# Fitting a minibinder to a deaminase surface

How can one small protein satisfy a surface where acidic side chains lie beside greasy ones? Burying hydrophobic groups is favorable, but taking water away from a charge is costly unless a partner replaces it. This site, on a CMP/dCMP-type deaminase domain-containing protein from Katanobacteria, poses that problem to a 92-residue helical binder.

Target sequence: MRTIHRQIKVEILCEDELSDEEMQILINAQHARLKAQAPLSHYWVGAALLSENGNWYSGCNVERGDYTSTTHAERNAIDSMIGAEGPAKIKILGISAAPAHWVLPKDLVNPMLRAFAVDDFCFACAGCLQVIWDNCCGDISVPLLVLTQDRVIARTTIGDAYPMRFGFESLGIDVKEGRKS

Starting binder: SPDPVDRVAQIVAELRDPDEWWAAVIVLRLLRRRRDEGQERVIERARDFLQRRKILESVRDALRDEILPRIREALADSGLDEFLDEIERIVS

The predicted pose of the binder on its target:
Amino acid sequence: MRTIHRQIKVEILCEDELSDEEMQILINAQHARLKAQAPLSHYWVGAALLSENGNWYSGCNVERGDYTSTTHAERNAIDSMIGAEGPAKIKILGISAAPAHWVLPKDLVNPMLRAFAVDDFCFACAGCLQVIWDNCCGDISVPLLVLTQDRVIARTTIGDAYPMRFGFESLGIDVKEGRKS
Amino acid sequence: SPDPVDRVAQIVAELRDPDEWWAAVIVLRLLRRRRDEGQERVIERARDFLQRRKILESVRDALRDEILPRIREALADSGLDEFLDEIERIVS
Repeated sequence: MRTIHRQIKVEILCEDELSDEEMQILINAQHARLKAQAPLSHYWVGAALLSENGNWYSGCNVERGDYTSTTHAERNAIDSMIGAEGPAKIKILGISAAPAHWVLPKDLVNPMLRAFAVDDFCFACAGCLQVIWDNCCGDISVPLLVLTQDRVIARTTIGDAYPMRFGFESLGIDVKEGRKS
Repeated sequence: SPDPVDRVAQIVAELRDPDEWWAAVIVLRLLRRRRDEGQERVIERARDFLQRRKILESVRDALRDEILPRIREALADSGLDEFLDEIERIVS
């Protein structure tokens, strides 16, 4: 029997430790969240990204009456990028998710525990991780950021969020090369 | 008297509105960077971030209308009026 171990890293950041791009991503994701159509869950998700070409895109979750037809915020943002500029690499992606009514961090029992409450944030679901990975163009280092409902900021990479991956690179396909042919 | 950075950090912790919160976080970051990089360089980068990037207008409006007045009052005895004047010019 041979065992392979992989370490997954998530960084918990103070709000003032963000780079300009990281701050703009989370501001944009939080704003996009406010546009959500979520009458079933009352949970608003926003996503924002910066493309390799320097363009900003955002999206929000859009629930449908059957719920199964729901569009996720991450897919909405990525499909907006592709609709505007064609297939492109994601440089950085951020997510802001909270109930429709924002919960203030100071309403928590211990403010210091807010910074370390890892279970209070979520990265993208498995389906959205696939959609994100497909536009990372094989780059496992693409940053993903989350702003939680209690203002915890977490940073990881697509490689750490989706460690056992399948995608176009597994098939020897370059999503952009097909367009040059 | 308390460190200006600590006084602004307290304001950040008290804010409920998301746009006001981000506006206060921006000022907090600029104050911390001022110590390390000097005022002229920090203001140049702030102008790039707040004017040239497509930062959300509601955050800029909250910075101008709500947060800078509150921070100016909180830091009145700190000798930071010129620095706050430069930030105000960027968002005016």

All structures and binding effects here are computed, not measured. Each mutant is built from the best design so far and compared with it, and every substitution is in the binder.

## The second helix and its neighbors

Q: What follows from changing isoleucine 26 to glycine and arginine 45 to methionine?

A: Predicted binding is reduced. Ile26 in the second helix packs against target Met23, which glycine hardly reaches, and position 45 in the third loses a faint contact with target Asp20. Glycine may also loosen the helix, but neither substitution is tested alone.

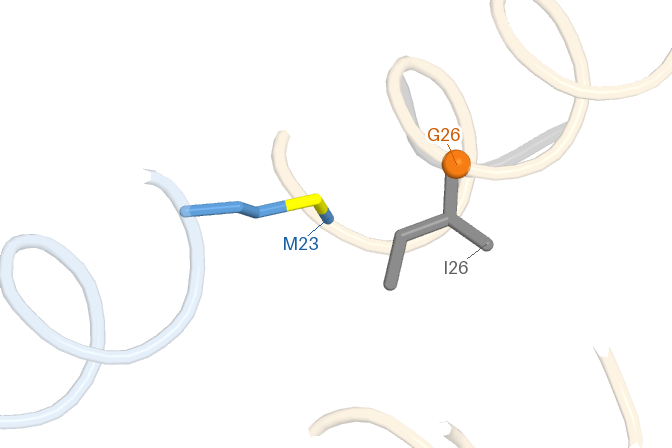
Isoleucine 26 to glycine beside target Met23, with the old side chain gray, the new one orange and the target blue. Dashes in these pictures mark polar contacts in a single prediction; the text counts only contacts that most of the models share.

Q: What about arginine 29 to valine with phenylalanine 49 to glycine?

A: The mutant ranks far lower. Arg29 ordinarily packs against target Asp16 and Met23, hydrogen-bonds to the Leu18 backbone and forms a salt bridge with Asp20. Phe49, in the third helix, covers target Asp20 and Met23. With both replaced, no reliable binding arrangement emerges.

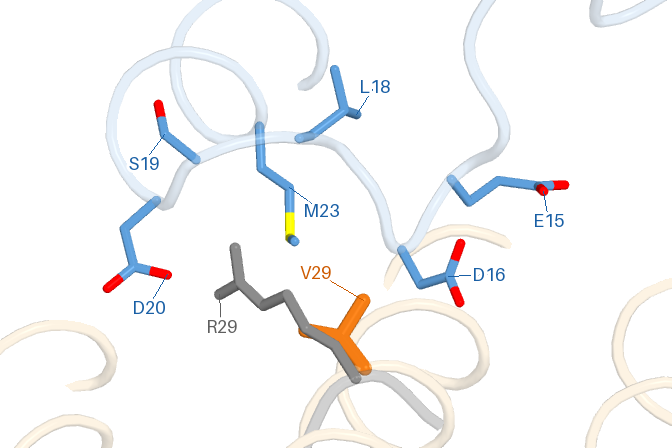
Arginine 29 to valine, with target Glu15, Asp16, Leu18, Ser19, Asp20 and Met23.

Q: How does arginine 53 to tyrosine, in a loop, fare?

A: Predicted binding is essentially unchanged. Arginine only grazes target Asp20 and Glu21, whereas tyrosine lies against target Gln24 and Trp56. Extra contact does not necessarily bring a gain.

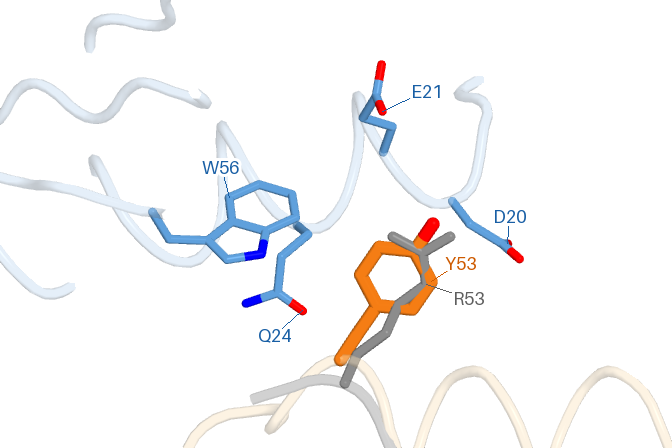
Arginine 53 to tyrosine, with target Asp20, Glu21, Gln24 and Trp56.

Q: What does arginine 32 to asparagine do?

A: Predicted binding is greatly reduced. Arg32 packs against target Asp16 and pairs with its charge; short, neutral asparagine holds no lasting contact. The binder shifts, and its Leu15 loses a backbone hydrogen bond to target Arg151. The salt bridge probably helps set the binder's position.

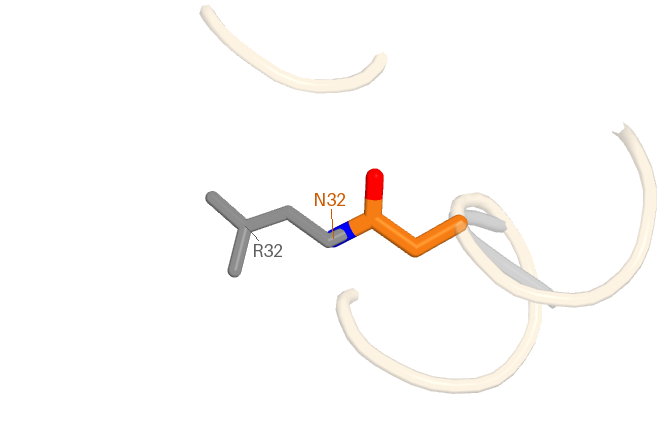
Arginine 32 to asparagine, with the old binder laid onto the new pose and no target residue near enough to draw.

Q: What comes of isoleucine 26 to tryptophan with arginine 33 to histidine?

A: This mutant ranks lower. Tryptophan still meets target Met23, but binder Phe49 no longer does, and histidine gives up Arg33's salt bridge to target Asp20. Crowding, lost charge or both could be responsible.

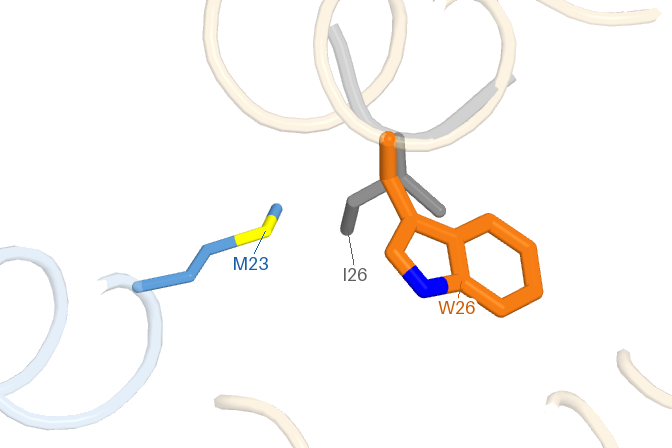
Isoleucine 26 to tryptophan, beside target Met23.

Q: How does arginine 29 to asparagine compare?

A: It ranks far lower. Asparagine packs against and hydrogen-bonds to target Glu15, abandoning all of arginine's partners. The binder moves, and its Leu56 leaves target Ile27 and His31. This single substitution suggests that position 29 needs arginine's reach and charge.

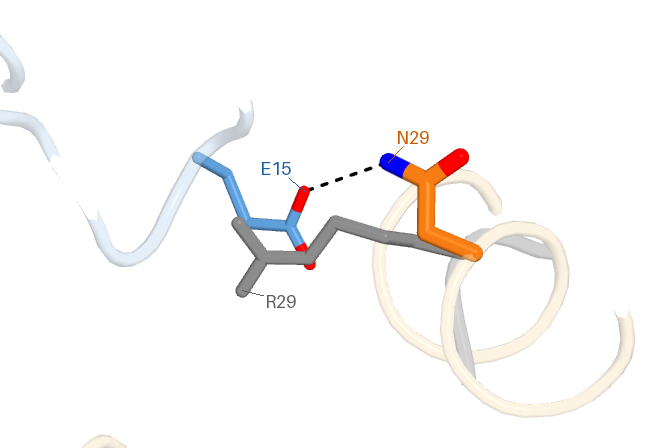
Arginine 29 to asparagine near target Glu15, with the old binder laid onto the new pose.

Q: And arginine 32 to tyrosine?

A: Predicted binding is sharply reduced. Tyrosine leaves target Asp16 and merely brushes Met112. As the binder shifts, its Arg29 loses target Leu18, Asp20 and Met23. Both a small and a large neutral replacement fare poorly, pointing to charge more than bulk.

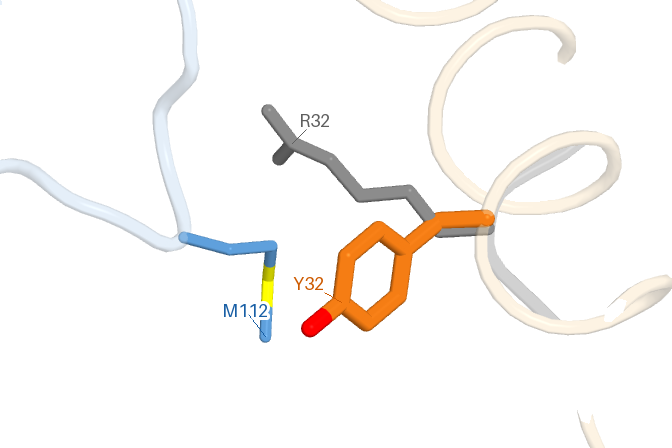
Arginine 32 to tyrosine near target Met112, with the old binder laid onto the new pose.

Q: What is the effect of tryptophan 21 to phenylalanine with isoleucine 26 to glutamate?

A: The ranking stays about level, and neither substitution is kept. The smaller ring retains target Glu15 and Arg151 but loses Leu147, while glutamate scarcely meets target Met23. Binder Val25 now reaches Met23 and binder Asp19 hydrogen-bonds to target His31, perhaps compensating. Close packing from position 26 appears dispensable here.

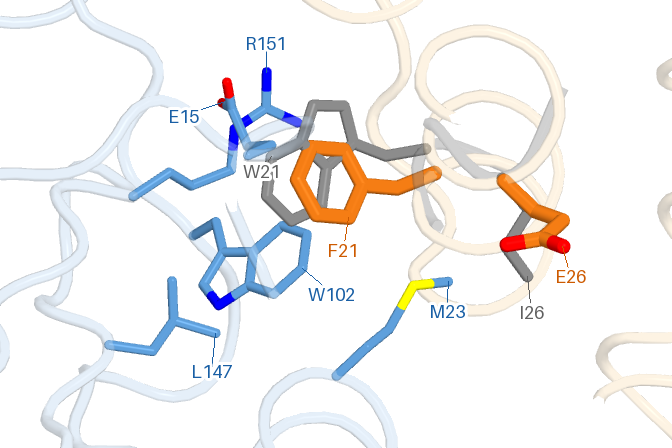
Tryptophan 21 to phenylalanine and isoleucine 26 to glutamate, with target Glu15, Met23, Trp102, Leu147 and Arg151.

Q: Where do valine 25 to isoleucine and arginine 53 to serine leave the design?

A: Predicted binding is improved, and both are carried forward. The larger isoleucine still packs against target Glu15, and serine just skims target Gln24. Binder Asp19, Ile55 and Leu56 gain contacts with target His31, Asn28 and Gln24, respectively, although binder Trp22 loses its hydrogen bond to target Gln30 and Leu56 leaves His31. The benefit may lie in this resettling, and cannot be assigned to either substitution.

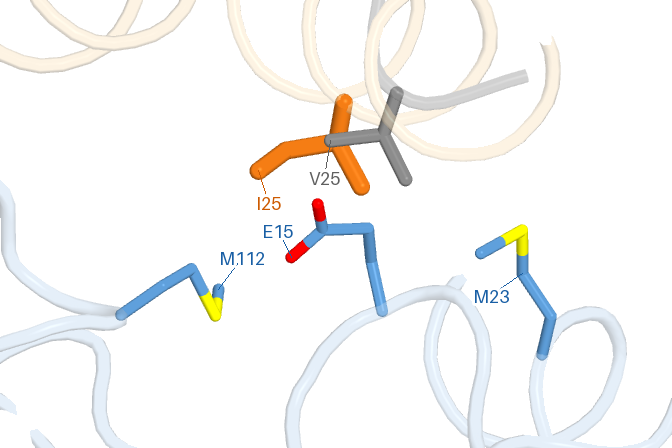
Valine 25 to isoleucine, with target Glu15, Met23 and Met112.

## Around the first loop

Q: What happens with glutamate 14 to leucine, in the first helix?

A: Predicted binding barely moves. A glancing contact with target Leu104 becomes one with Lys106, and binder Trp22 regains its hydrogen bond to target Gln30. Leucine seems to find little to bury against.

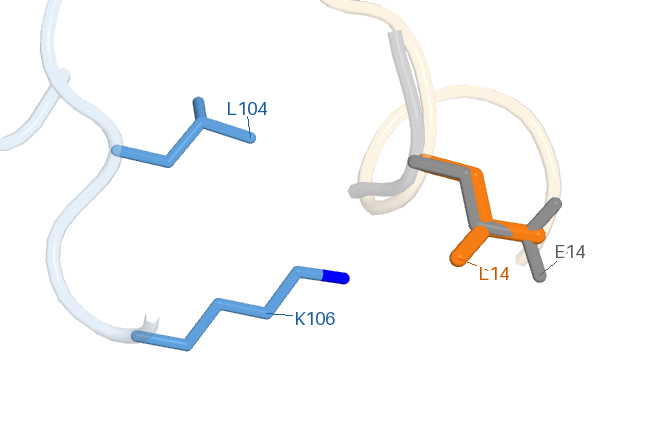
Glutamate 14 to leucine, with target Leu104 and Lys106.

Q: How about leucine 15 to lysine with leucine 56 to isoleucine?

A: The mutant ranks about the same. Position 15 bonds to target Arg151 through its backbone, which lysine supplies equally well. In the fourth helix, Ile56 keeps target Gln24 but loses Ile27, possibly offset by new contacts from binder Trp22 and Ile26.

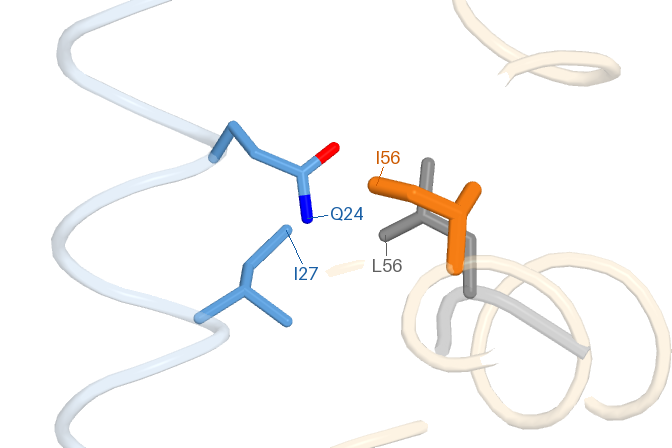
Leucine 56 to isoleucine, with target Gln24 and Ile27.

Q: What results from leucine 15 to tryptophan with aspartate 19 to histidine?

A: Predicted binding is much reduced. The backbone bond to target Arg151 survives, but position 19, early in the second helix, trades its hydrogen bond to target His31 for packing against His31 and Leu34. Losing that polar pairing may matter, though tryptophan's bulk could also contribute.

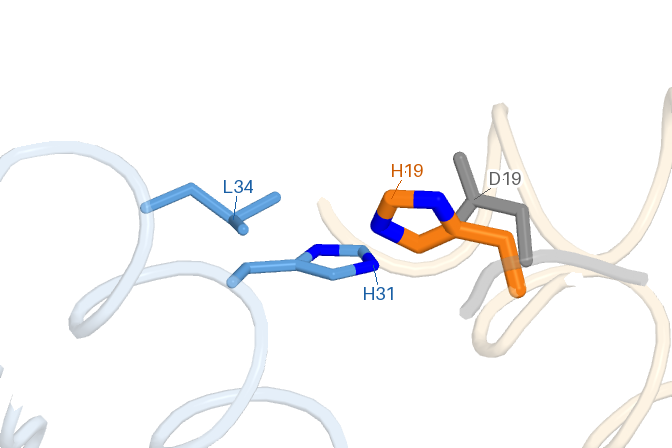
Aspartate 19 to histidine, with target His31 and Leu34.

## The flanks of the second helix

Q: What do aspartate 36 to arginine and serine 92 to glutamine bring?

A: The mutant ranks higher and becomes the best design so far. Asp36 has no stable partner, whereas arginine forms a salt bridge with target Asp16; binder Arg29 also gains a hydrogen bond to the target's Glu15 backbone. Terminal position 92 makes no lasting contact either way. Arginine facing an acidic patch is the likelier cause, though it is not isolated.

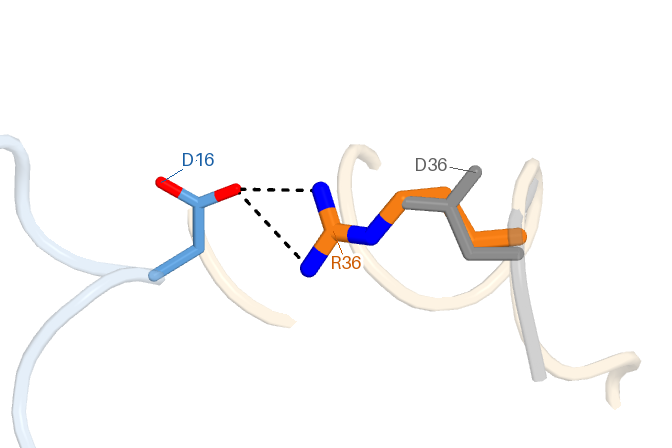
Aspartate 36 to arginine, beside target Asp16.

Q: What does isoleucine 55 to serine do in the fourth helix?

A: Predicted binding is improved, and serine stays. Isoleucine packs against target Asn28 and His31. Serine instead hydrogen-bonds to target Gln24 and Asn28 while preserving the backbone bond to His31. A small hydroxyl group apparently suits these amides better than a hydrocarbon does.

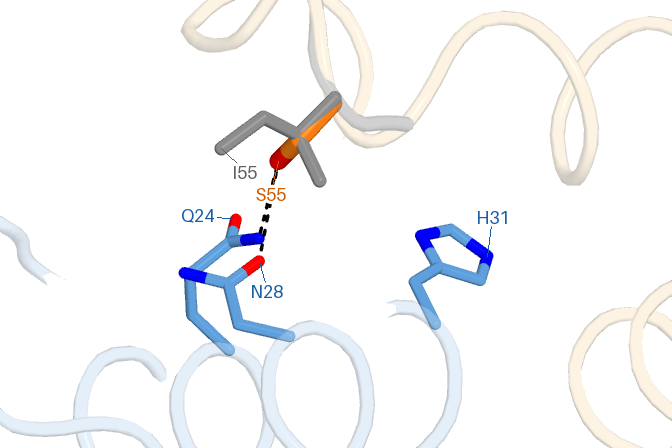
Isoleucine 55 to serine, with target Gln24, Asn28 and His31.

Q: How do serine 53 to arginine and leucine 56 to phenylalanine fare together?

A: They rank lower. Arginine presses more closely on target Gln24, and phenylalanine keeps leucine's partners, target Gln24 and Ile27. However, binder Ser55 loses its hydrogen bonds to Gln24 and Asn28, suggesting that larger neighbors disturb it.

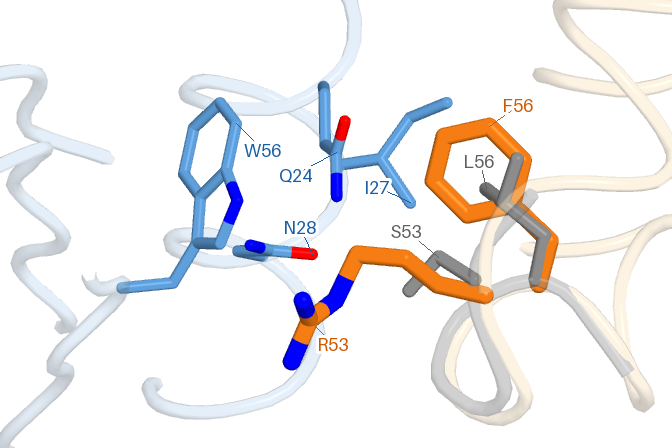
Leucine 56 to phenylalanine and serine 53 to arginine, with target Gln24, Ile27, Asn28 and Trp56.

Q: What follows from arginine 36 to aspartate with leucine 56 to proline?

A: Predicted binding is greatly reduced. The salt bridge from position 36 to target Asp16 disappears. Proline keeps target Ile27 but exchanges Gln24 for His31, and binder Ser55 loses target Asn28. Proline can distort a helix, so both substitutions plausibly contribute.

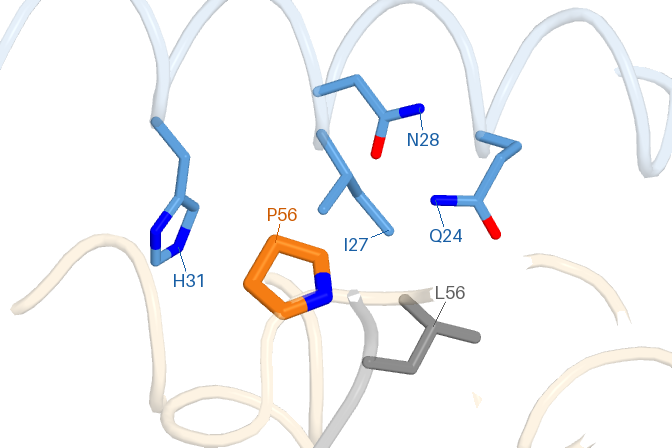
Leucine 56 to proline, with target Gln24, Ile27, Asn28 and His31.

Q: What about phenylalanine 49 to aspartate with serine 55 to glutamate?

A: The mutant ranks far lower. A ring covering target Asp20, Met23 and Gln24 gives way to a negative charge close to Asp20, inviting repulsion. Glutamate keeps the backbone bond to target His31 and rests on Asn28, but lacks serine's side-chain hydrogen bonds. Either change could be costly.

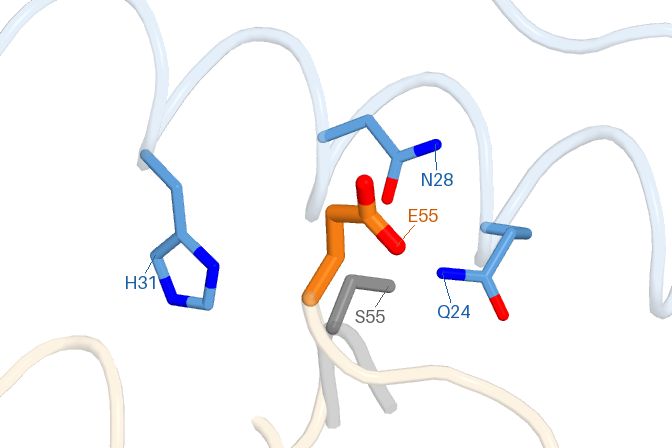
Serine 55 to glutamate, with target Gln24, Asn28 and His31.

## The first helix

Q: What is the effect of alanine 13 to methionine?

A: Predicted binding is reduced. Both side chains only graze target Leu104, so the contacts do not explain the decline.

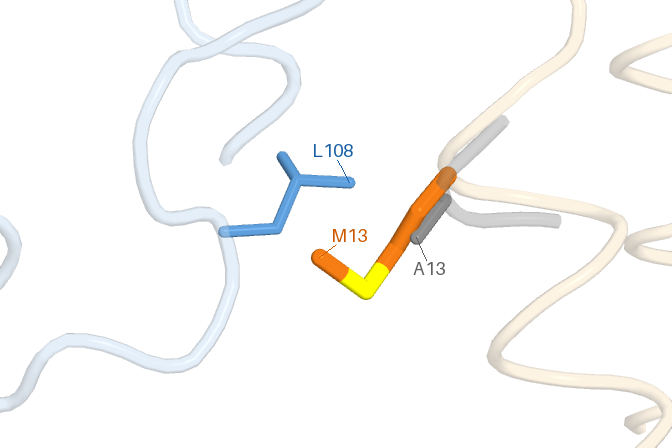
Alanine 13 to methionine, with target Leu108.

## The whole interface

The best design overall carries valine 25 to isoleucine, aspartate 36 to arginine, arginine 53 to serine, isoleucine 55 to serine and serine 92 to glutamine. It ranks far higher than the start, and its interface is predicted with confidence.

Final binder: SPDPVDRVAQIVAELRDPDEWWAAIIVLRLLRRRRREGQERVIERARDFLQRSKSLESVRDALRDEILPRIREALADSGLDEFLDEIERIVQ

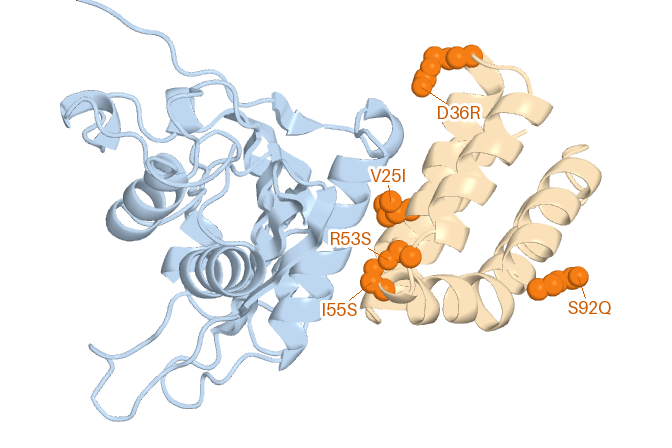
The final complex, with the target pale blue, the binder pale orange and side chains that differ from the start as orange spheres.

The predictions favor long, positive side chains facing the target's acidic Glu15, Asp16 and Asp20. Binder Arg29 and Arg32 have the clearest support, with Arg33 and Arg36 extending the row. Alongside them, binder Trp22, Phe49 and Leu56 cover the hydrophobic patch around target Met23 and Ile27, while an aromatic ring at binder position 21 meets target Arg151. Trp22 is never varied, so its role rests on contacts alone.

At the polar edge, the predictions favor small hydrogen-bonding residues: binder Ser55 for target Gln24 and Asn28 and, less certainly, binder Asp19 for target His31. They argue against neutral replacements at binder positions 29 and 32 and, from paired substitutions only, against an acid facing target Asp20, proline at binder position 56 and added bulk around Ser55.